Designing a nanobody against a DUF1806 protein

The target was a DUF1806 domain-containing protein from Bacillaceae. Its site spanned several strands and neighbouring loops, mixing hydrophobic side chains with arginines and a cluster of acidic residues.

Target sequence: MQKLELSAVQDALQNFIDQTVYLHLETTNGAYANHFNEKVMTVNAFIRNTKVNISRATVTGKSPYRVGLKLDEGWVVAEGLTDFEIDDENRLLLAGHNEEGKLAIALQLSHTPF

Starting nanobody: EVQLVESGGGLVQPGGSLRLSCAASGRTSSINTMAWFRQAPGQEREFVAGIHRFGDNTLYADSVRGRFTNSRDNSKNTLYLQMNSLRAEDTAVYYCAASDLFIIVGIPEPEEFPYWGQGTLVTVSS

Predicted complex (target, then binder):
């Protein structure tokens, strides 16, 4: 993965506007690998492989960054983003890692289902 | 056009250990999560363990936590499942699955994985 660059990500986001695309968003404040640490409440949220239409997409801030996606009705917002990747199928991955270096948020966009 | 091939299944006594492998080939650069599922006769496929491409955490089903260890060798595109303290209820066909999604937490459903191996049988019996 590469460090997030605003212009590169903003350009990539434009390829997903005004058409049906697939969205994956998953976030956690920690890994759910072990419930034995009772001092830390695990908080997770995810939306997987969901068909949406995006009318506007904006990346803002400075590391960590925020992405806002305007849907037909409502918004998807992801913060804490530090890295990006564009794969061979032109799918966009945005990711953020916590202080321990573990993946804490992933936002993926694709023209085809995952 | 991702192909997954499991190996390492067999017959083992209760309390024993077994190590499964799953080799991925084809378009492996887009695989972001690999997982093990299992299916006992008359049951639906059950999630066992999953690990995303960065490998910084593994998600386990409660029934196997502390007994099974999932690991990934990115240089060989191979997923491993070390199964210890095996019990009769662990008897199943074990399947390797792969997805382009990053699954970090939350037990995934089988439908979230487009790629599957043909399975390897693990029998735990005295």
């Amino acid at each position: 993965m590469q460090k997030l660059e605003l212009s590169a990500v903003q350009d990539a986001l434009q390829n997903f506007i005004d058409q049906t695309v697939y969205l994956h968003l998953e976030t956690t404040n920690g890994a759910y690998a072990n419930h034995f640490n009772e001092k830390v409440m695990t908080v997770n949220a995810f939306i997987r492989n969901t068909k949406v239409n995006i009318s506007r997409a904006t990346v803002t801030g400075k590391s960590p960054y925020r992405v806002g996606l305007k849907l037909d009705e409502g918004w998807v917002v992801a913060e804490g983003l530090t890295d990006f990747e564009i794969d061979d199928e032109n799918r966009l991955l945005l990711a953020g890692h916590n202080e321990e270096g573990k993946l804490a948020i992933a936002l993926q966009l694709s023209h085809t289902p995952f | 056009e991702v192909q997954l091939v499991e190996s390492g299944g067999g017959l083992v006594q209760p309390g024993g250990s077994l190590r499964l492998s799953c080799a991925a080939s084809g378009r492996t650069s887009s695989i972001n999560t690999m997982a093990w599922f299992r299916q006992a006769p008359g049951q639906e496929r059950e999630f066992v363990a999953g690990i995303h491409r960065f490998g910084d955490n593994t998600l386990y089903a409660d029934s196997v936590r502390g007994r099974f260890t999932n690991s990934r060798d990115n240089s060989k595109n191979t997923l491993y499942l070390q199964m210890n303290s095996l019990r009769a209820e662990d008897t199943a066909v074990y399947y390797c699955a792969a997805s382009d999604l990053f699954i970090i937490v939350g037990i995934p459903e089988p439908e979230e994985f487009p790629y599957w191996g043909q399975g390897t049988l693990v029998t735990v019996s005295s």

All structures and outcomes here came from computer prediction, with no assay behind them. Numbering runs sequentially along each chain, not by an antibody scheme, and residues belong to the nanobody unless marked as the target's. Each round was built on, and compared with, the current lead.

1. Asn32→Asp, in CDR1, was predicted to be very harmful. Asn32 had only grazed target Gln108, but with aspartate the nanobody could not be placed reliably, leaving no new contacts to interpret. Negative charge may be unwelcome near the target's acidic cluster. The starting design remained the current lead.

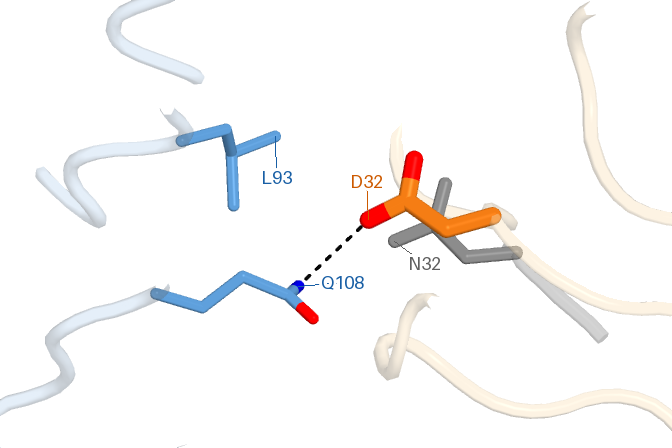
Asn32→Asp near target Leu93 and Gln108, with the old side chain gray, the new one orange and target residues blue. Dashes in these pictures mark polar contacts in a single prediction; the discussion ignores those that don't recur across predictions.

2. Asp100→His/Phe102→Val, in CDR3, came out ahead in the prediction and became the current lead. Histidine traded a salt bridge to target Arg91 for a hydrogen bond and removed a negative charge near target Glu89. Valine gave up target Leu103 but kept the backbone hydrogen bonds and still nestled against target Leu93, Ala106 and Gln108. Elsewhere, Arg27 gained target Asp88, Phe54 gained target Leu93, and Asp56 lost its contacts. Relief of repulsion is plausible, though neither replacement was tested alone.

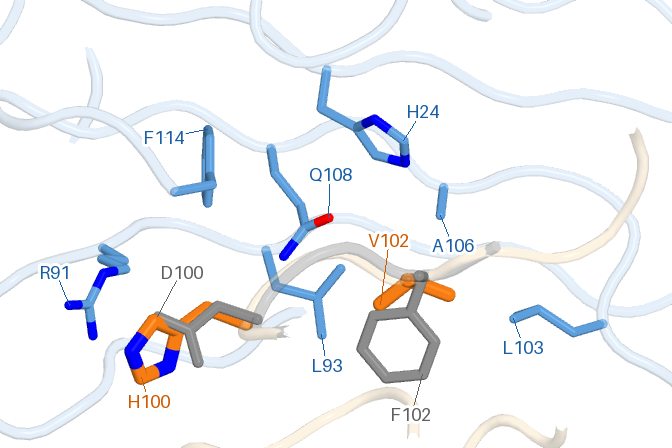
Asp100→His/Phe102→Val with target His24, Arg91, Leu93, Leu103, Ala106, Gln108 and Phe114.

3. With Glu112→Asp/Pro114→Arg, in CDR3, computed binding went up. Glu112 had rested against target Arg48, and the shorter aspartate formed a salt bridge with it. Proline had scarcely reached target Phe114, whereas arginine hydrogen-bonded to the backbone of target Pro113. Either polar contact might have outweighed Gly106's lost backbone bond to target Arg48. Both replacements were carried forward.

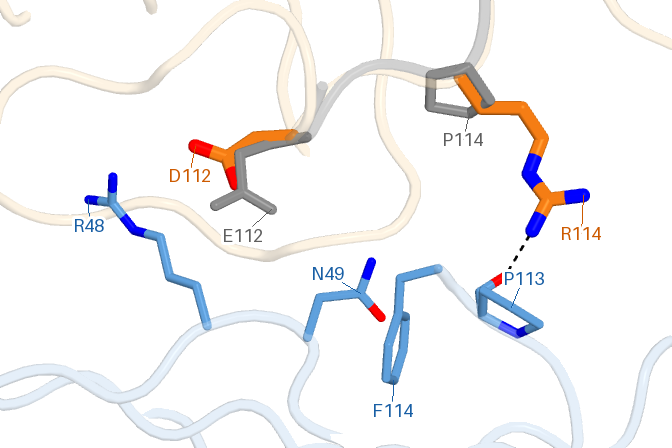
Glu112→Asp/Pro114→Arg with target Arg48, Asn49, Pro113 and Phe114.

4. Asp56→Thr, in CDR2, left predicted affinity about the same. Neither residue made a lasting contact with the target, which probably explains the indifference. Aspartate stayed.

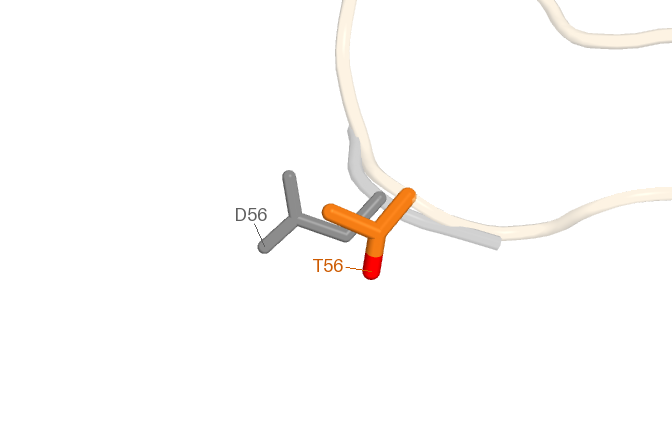
Asp56→Thr, with no target residue near enough to draw.

5. His100→Tyr was predicted to be harmless but brought no gain, and was not kept. Tyrosine preserved the packing against target Arg91 and Phe114 and the backbone bond to target Gln108. The hydrogen bond to target Arg91 disappeared, while Ser30 gained one to target Asp87. Either ring apparently suited this spot.

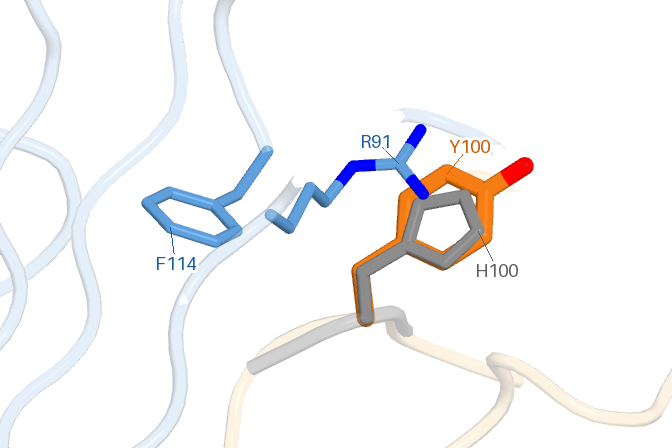
His100→Tyr beside target Arg91 and Phe114.

6. Ile103→Asn/Val105→Asn, in CDR3, was predicted to diminish binding and was dropped. Ile103 had touched the target only lightly, while Val105 lay against target Thr28 and Asn44. Both asparagines hydrogen-bonded to target Glu26, and Asn105 also bonded to the backbone of target Thr27 while exchanging target Thr28 for Phe46. Amides must shed water to make such bonds, and the new contacts may not have repaid that cost.

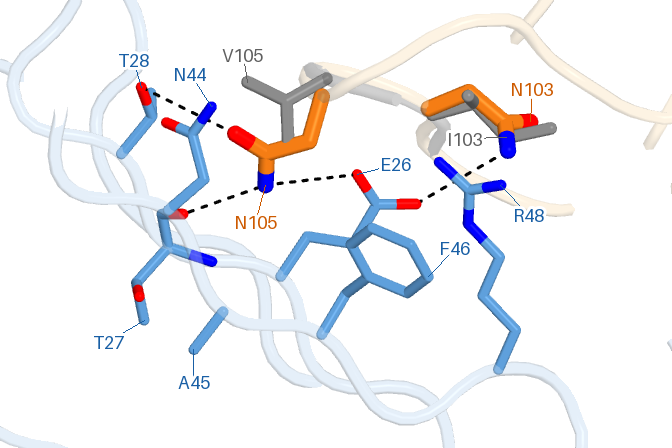
Ile103→Asn/Val105→Asn among target Glu26, Thr27, Thr28, Asn44, Phe46 and Arg48.

7. After Pro108→Gln, in CDR3, predicted affinity rose, giving a new lead. Both residues merely brushed target Arg48, so direct contact did not explain it. Nearby, Ile104 gained packing against target Thr27, Thr28 and Ala104, while Val105 lost target Thr28 and a backbone bond to target Arg48. Removing proline's backbone constraint may have let the loop settle differently.

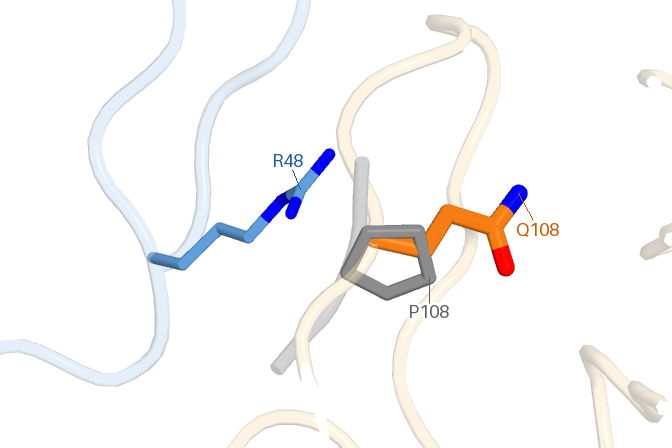
Pro108→Gln near target Arg48.

8. His52→Tyr/Leu101→Thr came out behind in the prediction and was discarded. In CDR2, tyrosine leaned on target Leu103 as histidine had. In CDR3, threonine kept target His24 and Phe114 but lost leucine's contact with target Asn49. Asn57 also parted from target Lys102, and Ile107 from target Phe46. The smaller, more polar threonine may have filled its space poorly, though tyrosine could share the blame.

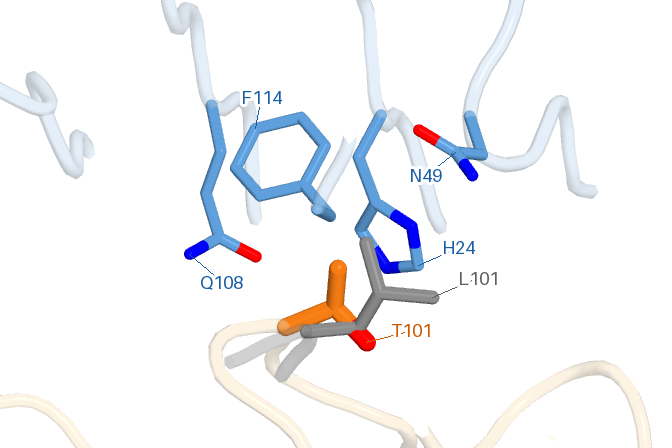
Leu101→Thr with target His24, Asn49, Gln108 and Phe114.

9. Asp56→Thr, retried on the current lead, again left computed binding essentially unchanged. The position still had no stable partner with either side chain, and the replacement was not adopted.

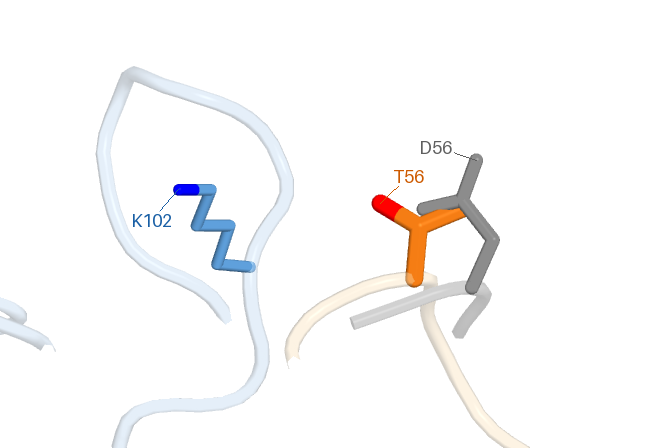
Asp56→Thr near target Lys102.

10. Thr58→Ile, in CDR2, came out level in the prediction and was not kept. Threonine had no persistent contact, and isoleucine only skimmed target Ala33. Asn57 lost its packing against target Lys102 here too, suggesting that this contact mattered little.

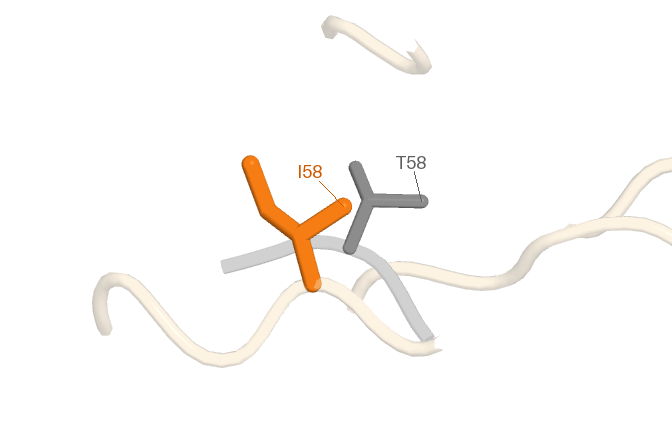
Thr58→Ile, with no target residue close enough to show.

11. Ile107→Leu, in CDR3, was predicted to be neutral. Both isomers sat against target Phe46 and made a backbone hydrogen bond to target Arg48, so either hydrophobic shape seemed adequate. Asn57 lost its packing with target Lys102, and Ile104 with target Thr28, at no evident cost. Isoleucine stayed.

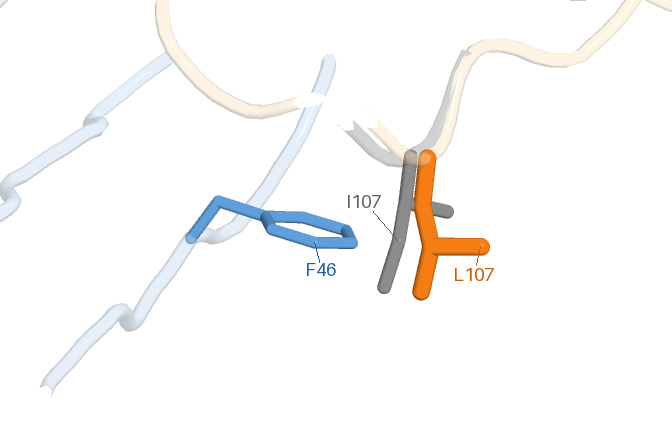
Ile107→Leu beside target Phe46.

12. With Ser29→Gly/Asn32→Glu, in CDR1, computed binding went down, and the lead stood. Glycine lost serine's faint contact with target Asp88. Where asparagine had grazed target Gln108, glutamate put a negative charge near target Glu85. Repulsion would fit both this round and the earlier aspartate, although glycine's flexibility may also have contributed.

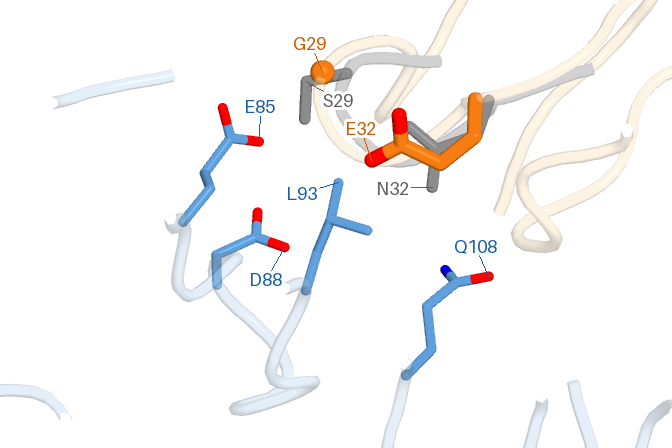
Ser29→Gly/Asn32→Glu with target Glu85, Asp88, Leu93 and Gln108.

13. Arg27→Asp/Arg53→Ala was predicted to be harmful and was rejected. Arg27, in CDR1, had formed salt bridges with target Asp88 and Glu89, and Arg53, in CDR2, with target Glu85. Neither new residue engaged the target steadily, and Leu101 slipped off target Asn49. Lost charge complementarity is the likely cause, though each arginine's share is unknown.

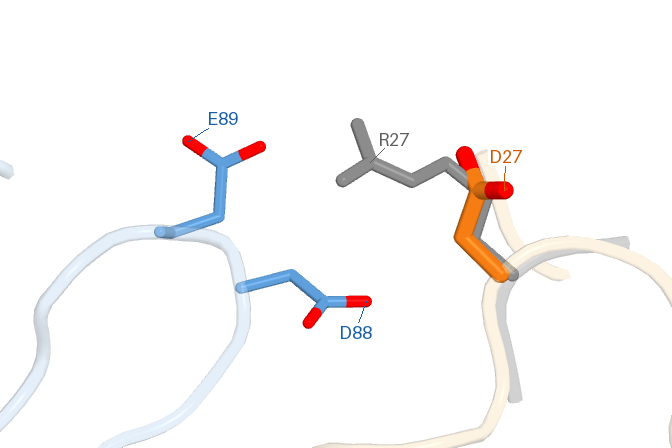
Arg27→Asp near target Asp88 and Glu89.

14. After Phe54→Trp/Ile104→Arg, predicted affinity fell. In CDR2, tryptophan kept target Met1 and Leu103 but exchanged target Leu93 for Ala95 and His97. In CDR3, arginine retained target Glu26 and Thr28 but lost isoleucine's packing against target Thr27, Leu103, Ala104 and Ile105. Asn57 and Asp112 also lost packing. A charged side chain probably suited that partly hydrophobic surface poorly, but tryptophan's bulk could also have mattered. Neither was kept.

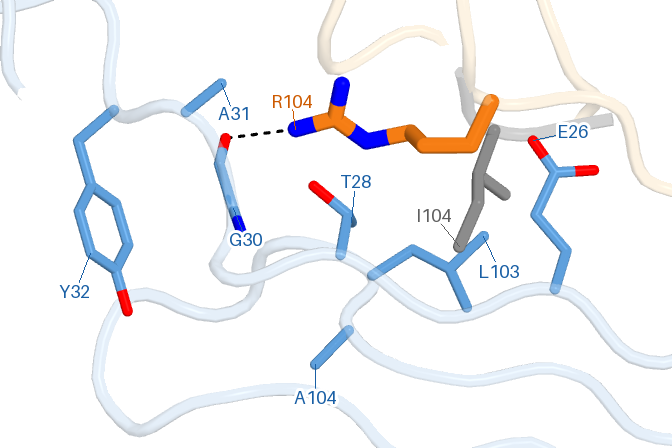
Ile104→Arg among target Glu26, Thr28, Tyr32, Leu103 and Ala104.

15. Leu101→Phe came out behind in the prediction, so leucine stayed. The ring kept target His24, Asn49 and Phe114 and added target Arg48, so the contacts alone did not explain the decline. Together with the threonine variant, this suggests a space best matched to leucine's size and shape.

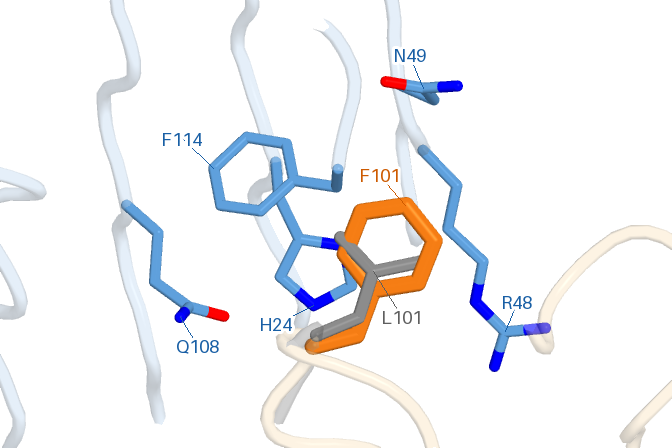
Leu101→Phe with target His24, Arg48, Asn49, Gln108 and Phe114.

16. Phe54→Asn/Leu59→Phe, in CDR2, was predicted to diminish binding and was set aside. Phe54 had covered target Met1, Leu93 and Leu103, whereas the small, polar asparagine held no lasting contact. Phe59 only brushed target Tyr32, against which leucine had packed. Ile103 gained target Arg48, while Asn57 and Leu101 lost some packing. Reduced hydrophobic contact at either replaced position could account for the result.

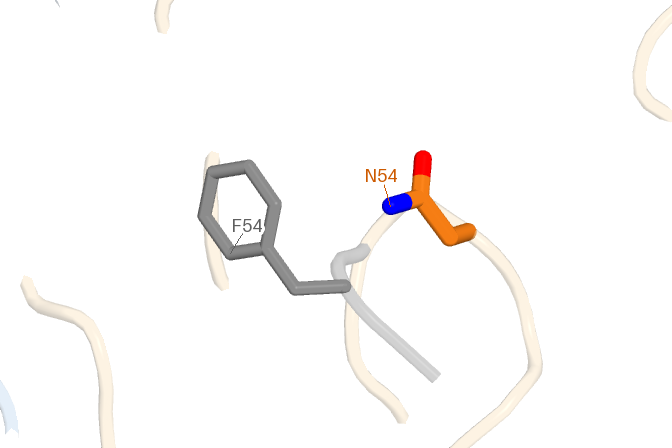
Phe54→Asn, with the old binder laid onto the new pose and no target residue near enough to draw.

17. With Ser30→Arg/Asp112→Glu, computed binding went down, and neither replacement was kept. In CDR1, serine had lightly touched target Asp87, Asp88 and Arg91, while arginine lay against target Asp87 and formed a salt bridge with target Asp88. Glu112 preserved aspartate's packing and salt bridge with target Arg48. These contacts offered no explanation, a reminder that an added salt bridge need not improve a prediction.

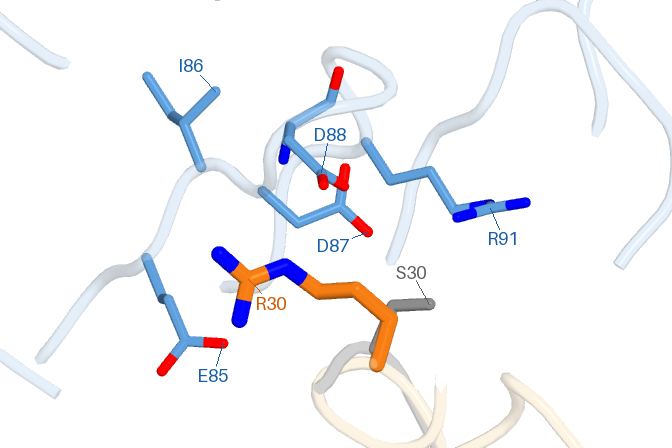
Ser30→Arg near target Glu85, Asp87, Asp88 and Arg91.

The best design was the lead from round 7, carrying Asp100→His/Phe102→Val/Pro108→Gln/Glu112→Asp/Pro114→Arg. It came out far ahead of the start in the prediction, and its interface was modelled with moderate confidence.

Final nanobody: EVQLVESGGGLVQPGGSLRLSCAASGRTSSINTMAWFRQAPGQEREFVAGIHRFGDNTLYADSVRGRFTNSRDNSKNTLYLQMNSLRAEDTAVYYCAASHLVIIVGIQEPEDFRYWGQGTLVTVSS

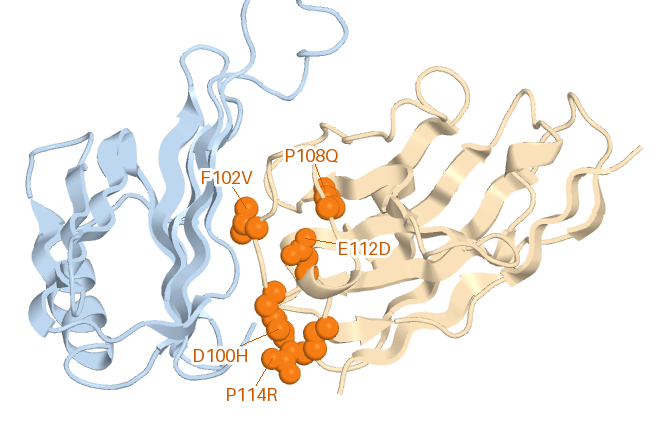
The final complex, with the target pale blue, the nanobody pale orange and side chains that differ from the start as orange spheres.

Against this target, the predictions favored a largely hydrophobic CDR3 core whose backbone hydrogen-bonded to target His24, Glu26, Arg48 and Gln108. That meant histidine or tyrosine at 100, leucine at 101, aliphatic residues from 102 to 105, and isoleucine or leucine at 107. Glutamine in place of proline at 108 was the only gain traced to a single replacement. Asp112 and Arg114, favored as a pair, met target Arg48 and the backbone at the target's C-terminal end.

Outside CDR3, the predictions favored keeping Arg27 and Arg53 opposite the acidic cluster, Phe54 on the hydrophobic patch around target Leu103, and Leu59 against target Tyr32. Positions 56 and 58 tolerated the replacements tried. The clearest things to avoid were an acid at 32 and phenylalanine at 101. Polar or charged residues at 54, 101 and 103 to 105 also looked unfavorable, though each was tested only alongside another replacement.